# A Nanobody against the Strands of BamE

A lone arginine stood out on the face of BamE studied here, the only positively charged residue in a site built largely from hydrophobic side chains and threonines on β-strands. The target, outer membrane protein assembly factor BamE, is a bacterial protein that helps assemble outer membrane proteins. The binder was a nanobody (VHH).

Target sequence: MRFTTLCLALSAFVLLACGPPSKHDILSKAETITTKSELEAELGSPSERSKLGPIETWTYQAKDGEVTFLITGDVVRLQATD

Starting nanobody sequence: EVQLVESGGGVVQPGGSLRLSCAASGFTGSIFDMYWYRQAAGIERELIASITSDGSTDYVDSVKGRFTISRDNSENTMYLQMNSLRAEDTGLYYCAATITWPEPNKYGFRIYWGQGTLVTVSS

The two are predicted to dock like this:
């Protein structure tokens, strides 16, 4: 279920009211997540990812910046914001 | 400017040993996790060993028991001891490191790469 469904019921509204999450929203949802699978299930696909073998960085766009996760294998090792 | 500089590569016979070093400099934060990758001709780089900031290590099966990763945090240097070398260990060996600032968690980080050091195992 997506927030955008409600916004699309309104006339020419751009998705401003149902726009992308804040950095705080993303970090809050990720606070108890330790695995890559959990991260994708909770946050969906990242806007950008880089991968070289088991080492990955996943970047999520937020309305007020970006949140980036360092992932090794299946383990979320770090999270950072701009 | 952040730099990772590998050294210790060279030519060695099968069964021989080499010790690679990777020295990090030019940063104001902390070194988090560190990694050794290798690249044989015509193949993508592969991670072969890693060491976390607290010293936990991991290896791919093809090097377990022969290679040992270690780090000296006071010298900002990582090592790879390679024993019982085989022809298939030939390749360009890269170090990489995640560097964090100003806090270890929840703030900025970036992965930096060295230029690589060549290891040739030939009979």
């Amino acid at each position: 279920m997506r927030f955008t469904t409600l916004c699309l019921a309104l006339s020419a509204f751009v998705l401003l009211a149902c726009g992308p999450p804040s950095k705080h929203d993303i970090l809050s949802k990720a606070e108890t997540i330790t695995t890559k699978s959990e991260l994708e299930a909770e946050l969906g696909s990242p806007s950008e990812r880089s991968k070289l073998g088991p080492i990955e960085t996943w970047t999520y766009q937020a309305k007020d910046g970006e949140v980036t996760f360092l992932i090794t294998g299946d383990v979320v090792r770090l999270q950072a914001t701009d | 400017e952040v730099q990772l500089v590998e050294s210790g590569g060279g030519v060695v016979q099968p069964g021989g040993s080499l010790r690679l070093s990777c020295a990090a400099s030019g940063f104001t934060g902390s070194i988090f996790d560190m990694y050794w990758y290798r690249q044989a001709a015509g193949i993508e780089r592969e991670l072969i060993a890693s060491i976390t900031s607290d010293g936990s290590t991991d290896y791919v099966d093809s090097v377990k028991g022969r290679f040992t990763i270690s780090r000296d945090n006071s010298e900002n240097t990582m090592y790879l001891q390679m024993n019982s070398l085989r022809a298939e260990d030939t390749g360009l060996y890269y170090c990489a490191a995640t560097i964090t600032w100003p806090e270890p968690n929840k703030y900025g980080f970036r992965i930096y790469w060295g230029q690589g050091t060549l290891v040739t195992v030939s009979s």

Residues were numbered sequentially along each chain, not by an antibody scheme. All structures were computed rather than measured, and every statement about binding was a prediction drawn from a modelled interface.

In the starting model, the nanobody's first hypervariable loop, CDR1, met the target's Arg77 with Asp33 and Phe32, and its Ile55 with Tyr35. From CDR3, Phe109 lay across the strands around target Leu70 and Leu78. The framework also took part, with Tyr37 and Trp113 against target Leu52, and Leu47 against target Pro54 and Ile55. Each design was made from, and compared with, the best sequence so far, called the parent sequence.

## F109M

With F109M in CDR3, the design scored below the parent sequence. Phe109 had covered the target's Thr57, Thr68, Phe69, Leu70, Leu78 and Ala80, whereas the mutant could not be placed reliably. Methionine is also hydrophobic but more flexible, and in this version of the loop it may have been a less steady anchor.

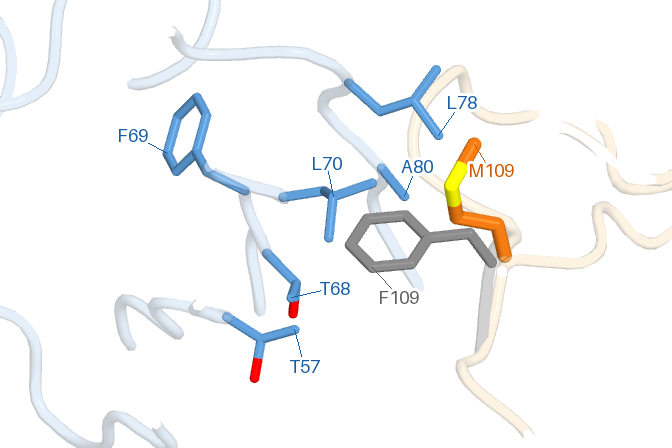
F109M laid onto the parent's pose near target Leu70, Leu78 and Ala80, with the old side chain in gray, the new one in orange and target residues in blue. These views use one predicted model apiece and draw its polar contacts as dashes; only those that persist from model to model count as bonds in the text.

## F32L

The CDR1 mutation F32L gave a far poorer predicted binder. The ring of Phe32 had rested against target Leu70, Arg77 and Leu78, and with leucine no dependable complex emerged. Hydrophobicity alone was apparently insufficient, perhaps because a short, branched side chain lacks the reach and flat face of a ring.

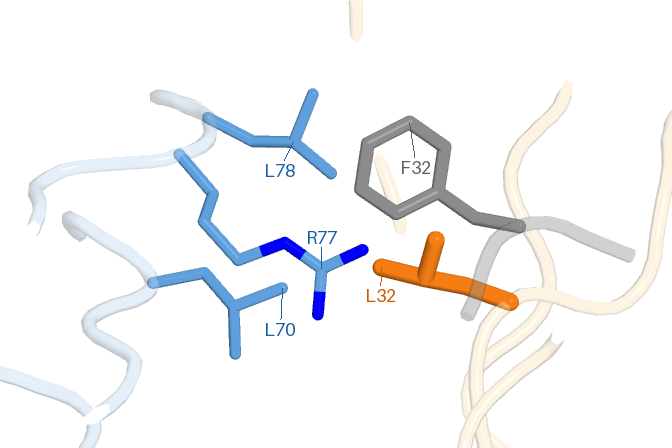
F32L beside the target's Leu70, Arg77 and Leu78.

## D33Y+F109L

The design carrying D33Y+F109L was predicted to bind much worse. It gave up both the acid that had formed a salt bridge with target Arg77 and the ring that had spanned the patch around Leu70 and Leu78. Its position on the target was uncertain, and the loss could not be assigned to either mutation alone.

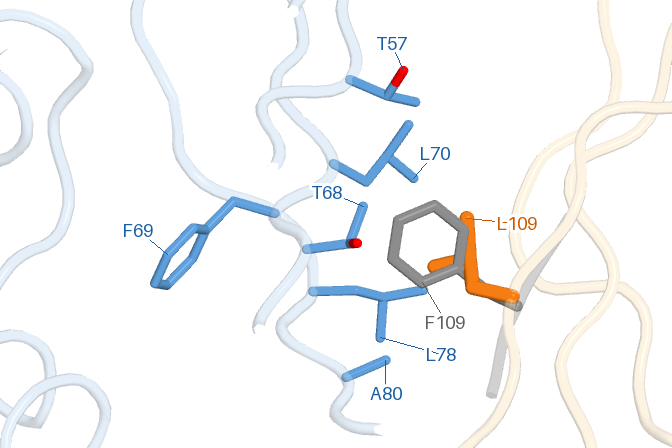
F109L laid onto the parent's pose, with target Thr57, Thr68, Phe69, Leu70, Leu78 and Ala80.

## F32Y

F32Y made the nanobody less likely to bind, by the model. Tyr32 still lay against target Arg77 and Leu78, but lost the contact that phenylalanine had made with Leu70. The penalty was milder than with leucine, suggesting that the ring preserved part of the fit while the polar hydroxyl suited this hydrophobic spot poorly.

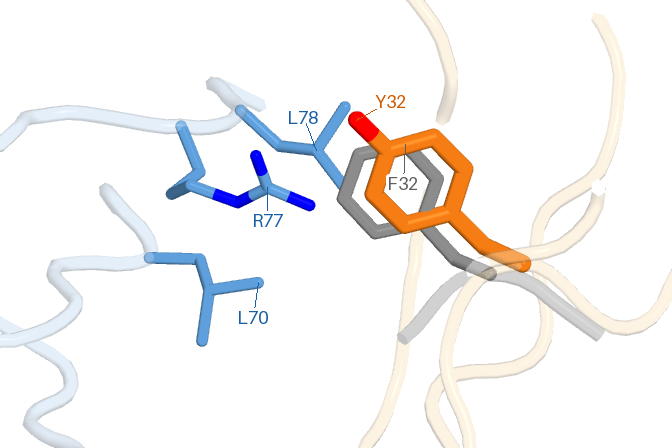
F32Y with target Leu70, Arg77 and Leu78.

## T98F

T98F, near the base of CDR3, scored far below the parent sequence. The small Thr98 had sat against target Leu70, and the phenylalanine variant had no trustworthy placement. Although a ring can pair well with leucine, there was probably too little room for one here.

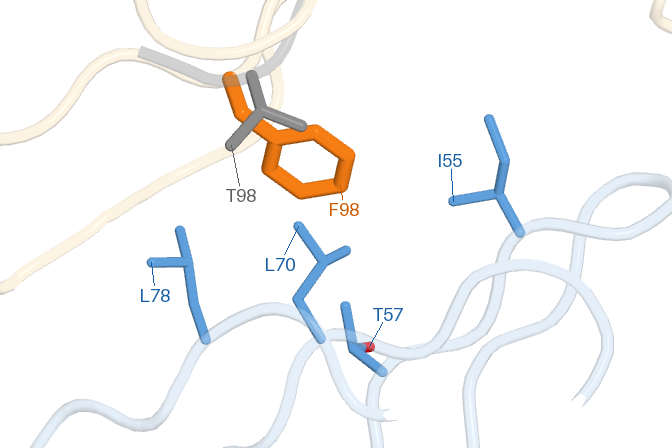
T98F near the target's Ile55, Thr57, Leu70 and Leu78.

## D33Q

The D33Q design was a poorer predicted binder. Asp33 in CDR1 had paired with target Arg77, and with glutamine the model did not settle on a binding geometry. An amide can accept a hydrogen bond from arginine but cannot balance its charge, so the missing negative charge was the likely cause.

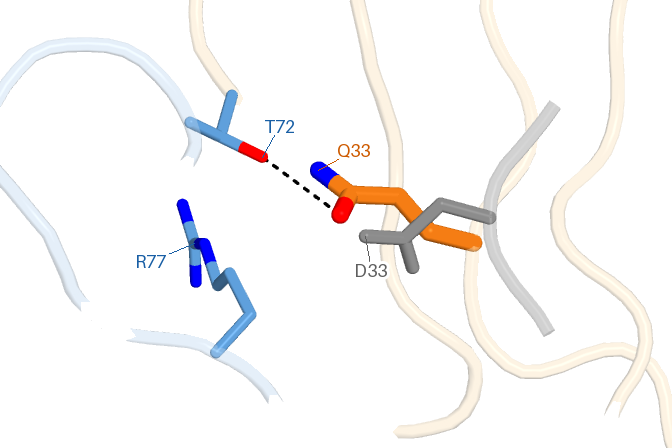
D33Q with target Thr72 and Arg77.

## F109Y

With F109Y, the nanobody was predicted to bind far worse. Phe109 had lain on the strands around target Phe69, Leu70 and Leu78, and one added hydroxyl left the whole arrangement in doubt. That group may have been crowded against the strands, or buried without a hydrogen-bond partner.

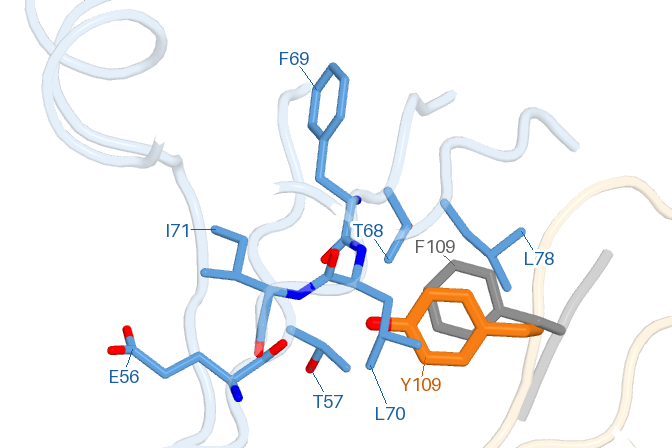
F109Y laid onto the parent's pose, among target residues including Thr57, Phe69, Leu70 and Leu78.

## D33E

D33E scored above the parent sequence and was carried forward. Glu33 kept the salt bridge to target Arg77 with a side chain longer by one methylene group. Elsewhere, the binder's Tyr107 gained a backbone-to-backbone hydrogen bond with target Thr81, while binder Thr52 and Thr98 eased away from target Arg77 and Leu70, respectively. The extra reach may have let the nanobody shift, bringing CDR3 against a strand without breaking the charge pair.

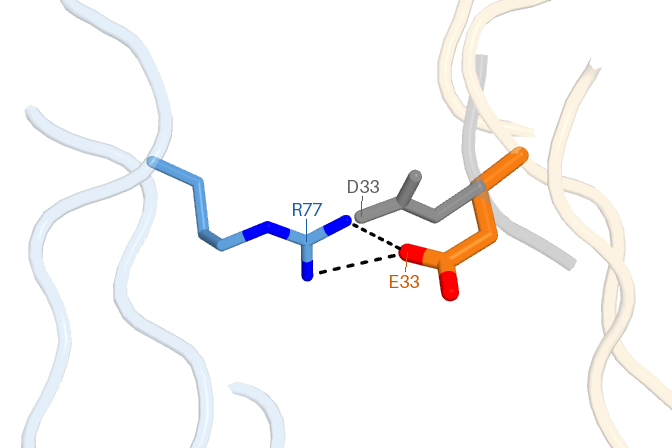
D33E facing the target's Arg77.

## F109M with Glu33

On the new parent sequence, F109M was much less likely to bind, by the model. Phe109 had by now extended its footprint around Leu70 and Leu78 to include target Gln79, and the methionine variant again lacked a reliable placement. With the rest of CDR3 unchanged, the rigid ring still seemed to be needed.

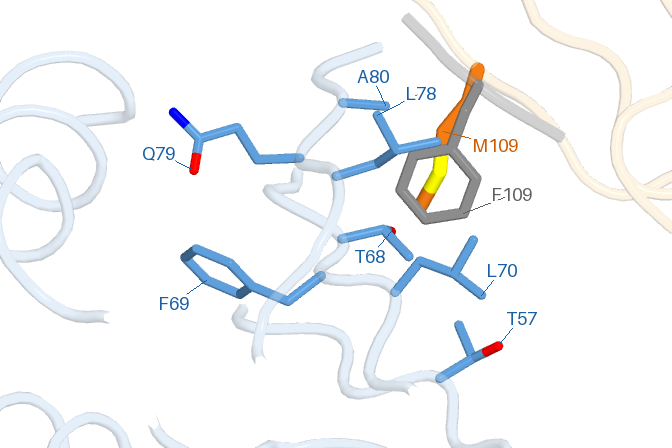
F109M with target residues including Leu70, Leu78, Gln79 and Ala80.

## E103V

The CDR3 mutation E103V scored about level with the parent sequence and was not kept. Glu103 had made no consistent contact with the target, and Val103 only grazed its Thr81 and Asp82. Removing an acid near Asp82 could in principle relieve repulsion, but no clear benefit appeared from this mutation alone.

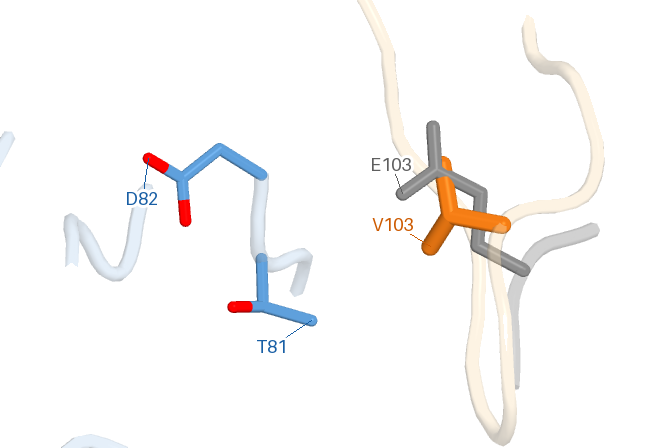
E103V near target Thr81 and Asp82, with the parent laid onto the new pose.

## Y35Q

Y35Q in CDR1 produced a much poorer predicted binder. Tyr35 had leaned on target Ile55, and the glutamine design could not be positioned with confidence. A slender polar side chain presumably could not replace the broad surface that the ring had offered to isoleucine.

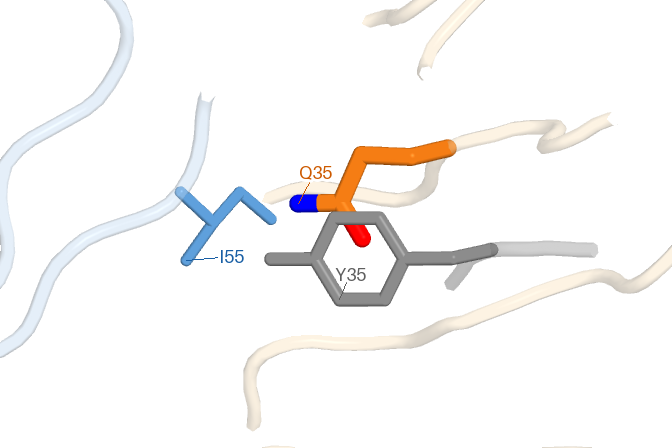
Y35Q beside target Ile55.

## F32D

The F32D design scored far below the parent sequence. Phe32 had touched target Leu70 and Leu78 as well as Arg77, and with aspartate the complex was poorly defined. An acid might seem a natural neighbor for arginine, but here it removed the ring and would probably have put a charge against the leucines.

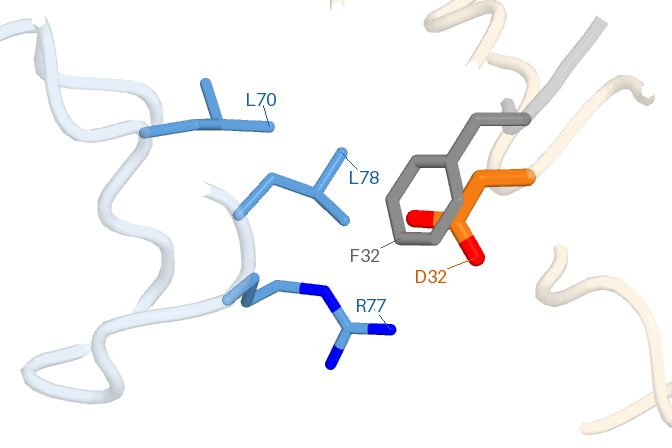
F32D near the target's Leu70, Arg77 and Leu78.

## E103V+K106G

Together, E103V+K106G were predicted to bind better, and both CDR3 mutations entered the parent sequence. Val103 again only brushed target Thr81 and Asp82, where Glu103 had made no lasting contact. Lys106 had rested against Thr81, while Gly106 had no regular partner, so the contacts did not explain the gain. Since E103V alone had changed little, K106G appeared to matter, by itself or in concert with valine. Glycine permits unusual backbone angles and may have eased the loop's conformation.

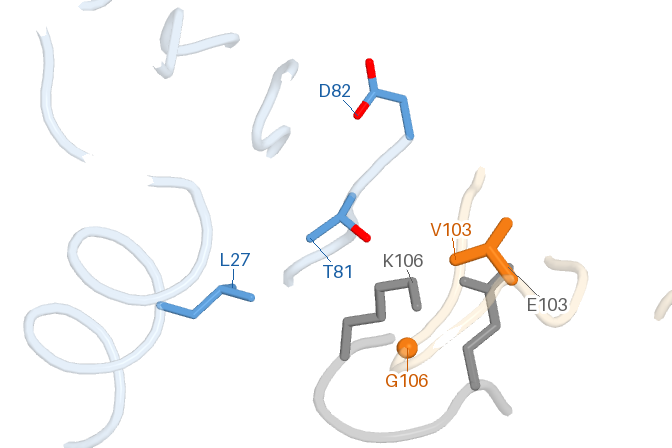
E103V+K106G with target Leu27, Thr81 and Asp82.

## F109M with Glu33, Val103 and Gly106

In this background, F109M gave a better predicted binder and was carried forward. Met109 retained the ring's contacts with target Thr68, Phe69, Leu70, Leu78 and Ala80 and lost the one with Thr57, so no new partner accounted for the result. The same mutation had scored far below its parent before E103V+K106G was present. One reading is that the altered loop presented position 109 differently, allowing a flexible side chain to mould itself to the patch.

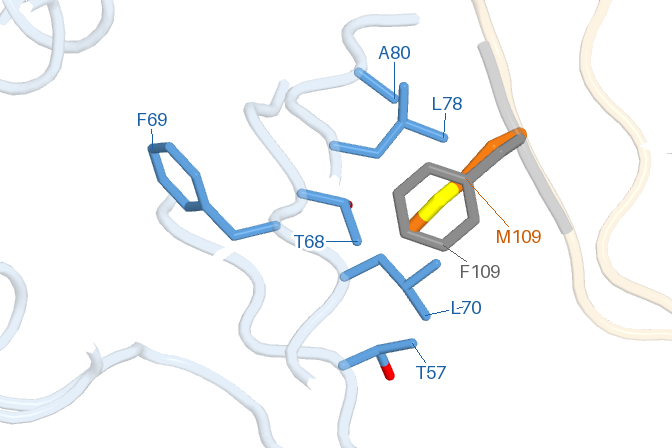
F109M over target Thr57, Thr68, Phe69, Leu70, Leu78 and Ala80.

## Y107T+M109Y

Y107T+M109Y left the nanobody far less likely to bind, by the model. Tyr107 had hydrogen-bonded through its backbone to target Thr81, and Met109 had covered the patch around Leu70 and Leu78; the new contacts could not be established. Tyrosine at 109 was suspect from the earlier F109Y design, but threonine at 107 could also have disturbed the loop, and the two effects were not separated.

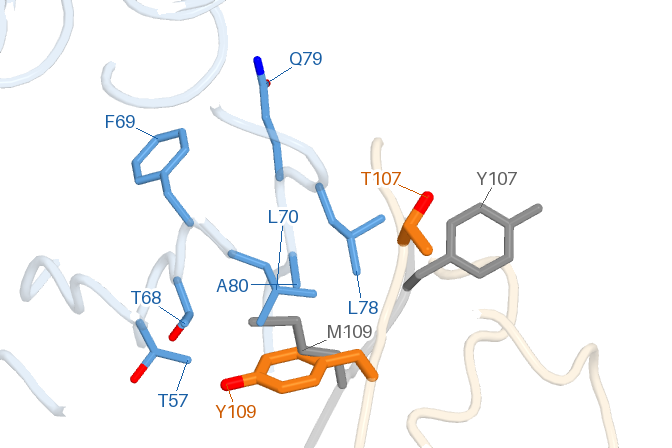
Y107T+M109Y with target residues including Leu70, Leu78, Gln79 and Ala80.

## E33D+M109T

The E33D+M109T design was predicted to bind much worse. It shortened the acid that paired with target Arg77 and put a small polar residue where methionine had met Leu70 and Leu78. No credible binding geometry resulted. Aspartate had already scored below glutamate, and threonine offered less hydrophobic surface, so both mutations may have contributed.

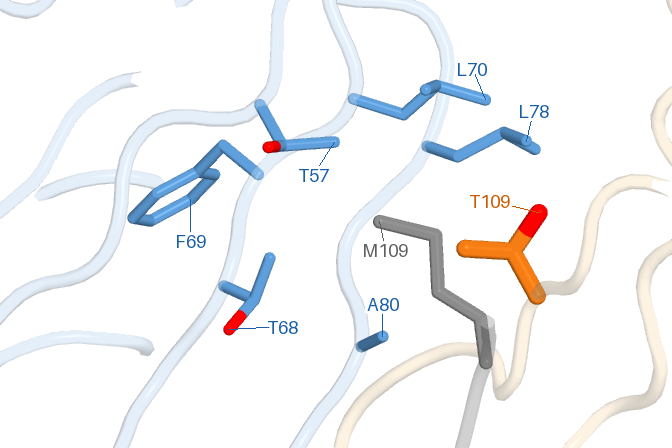
M109T near target residues including Thr68, Leu70, Leu78 and Ala80.

## T52E

With T52E in CDR2, predicted binding was essentially unchanged, and the parent sequence stayed as it was. The binder's Thr52 had only skimmed target Arg77, whereas Glu52 formed a salt bridge with it. Because binder Glu33 already paired with that arginine, a second acid may have gained no more than it cost to strip of water.

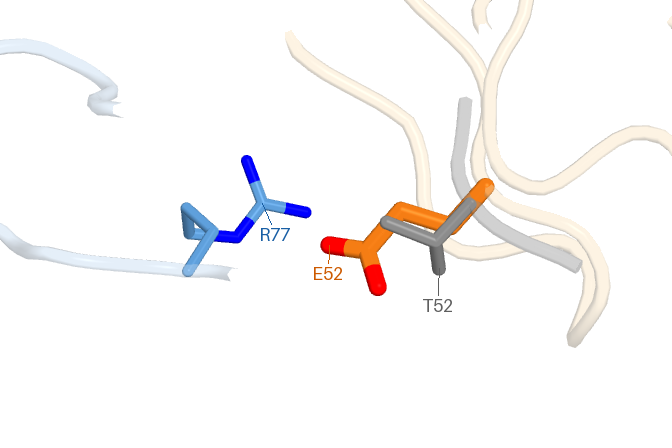
The binder's T52E beside target Arg77.

## T98Y

T98Y scored far below the parent sequence. Thr98 had been in only marginal contact with target Leu70, while Tyr98 pressed against both Leu70 and Thr57. More contact thus did not mean a better design. As with phenylalanine at this position, the bulk of the ring probably disturbed the fit of the surrounding interface.

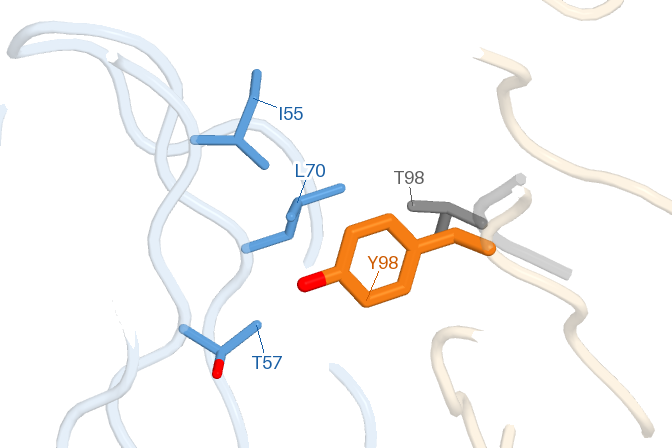
T98Y with target Ile55, Thr57 and Leu70.

## Y35V+T98F

The combination Y35V+T98F was a far poorer predicted binder. Tyr35 had covered target Ile55 and Thr98 had just reached Leu70, but where their replacements sat was uncertain. Removing the ring at 35 and adding one at 98 had each been unfavorable in earlier designs, so either could have been responsible.

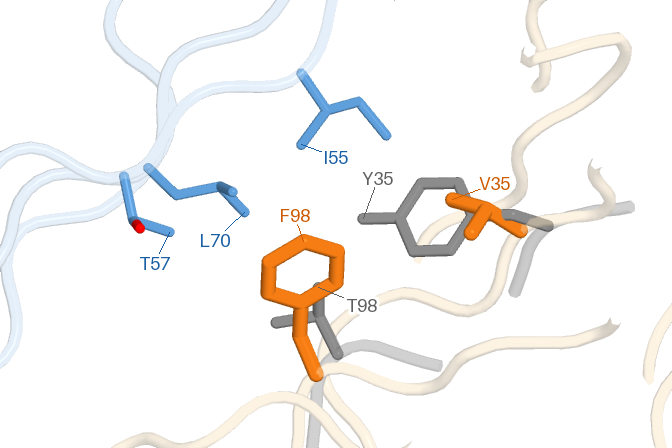
Y35V+T98F near the target's Ile55, Thr57 and Leu70.

## D33E+E103V+K106G+F109M

The best design overall carried D33E+E103V+K106G+F109M. It scored far above the starting nanobody, and its interface was predicted with moderate confidence.

Final nanobody sequence: EVQLVESGGGVVQPGGSLRLSCAASGFTGSIFEMYWYRQAAGIERELIASITSDGSTDYVDSVKGRFTISRDNSENTMYLQMNSLRAEDTGLYYCAATITWPVPNGYGMRIYWGQGTLVTVSS

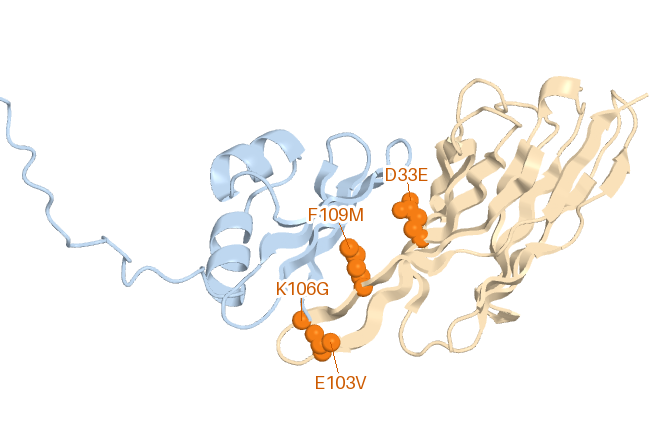
The whole final complex, with the target in pale blue, the binder in pale orange and the side chains that differ from the start as orange spheres.

## What the predictions favored on BamE

At the target's Arg77, the predictions favored an acid at binder position 33, with glutamate above aspartate and glutamine below both. A second acid at binder position 52 added nothing clear. Position 32 was best served by phenylalanine, which met the arginine together with target Leu70 and Leu78, and position 35 by tyrosine against target Ile55.

The framework positions were never varied, but they supplied one flank of the final modelled interface. Binder Tyr37, Arg45 and Trp113 gathered around target Leu52, with Tyr37 also hydrogen-bonding to its backbone, and binder Leu47 lay against target Pro54 and Ile55.

In CDR3, the predictions favored a backbone hydrogen bond from Tyr107 to target Thr81 and a hydrophobic side chain at 109 across the strands. The choice at 109 depended on the loop: phenylalanine was preferred with Glu103 and Lys106, and methionine with Val103 and Gly106. The changes to avoid, by the model, were a hydroxyl-bearing residue at 109, an aromatic ring at 98, loss of the ring at 32 or 35, and loss of the negative charge at 33.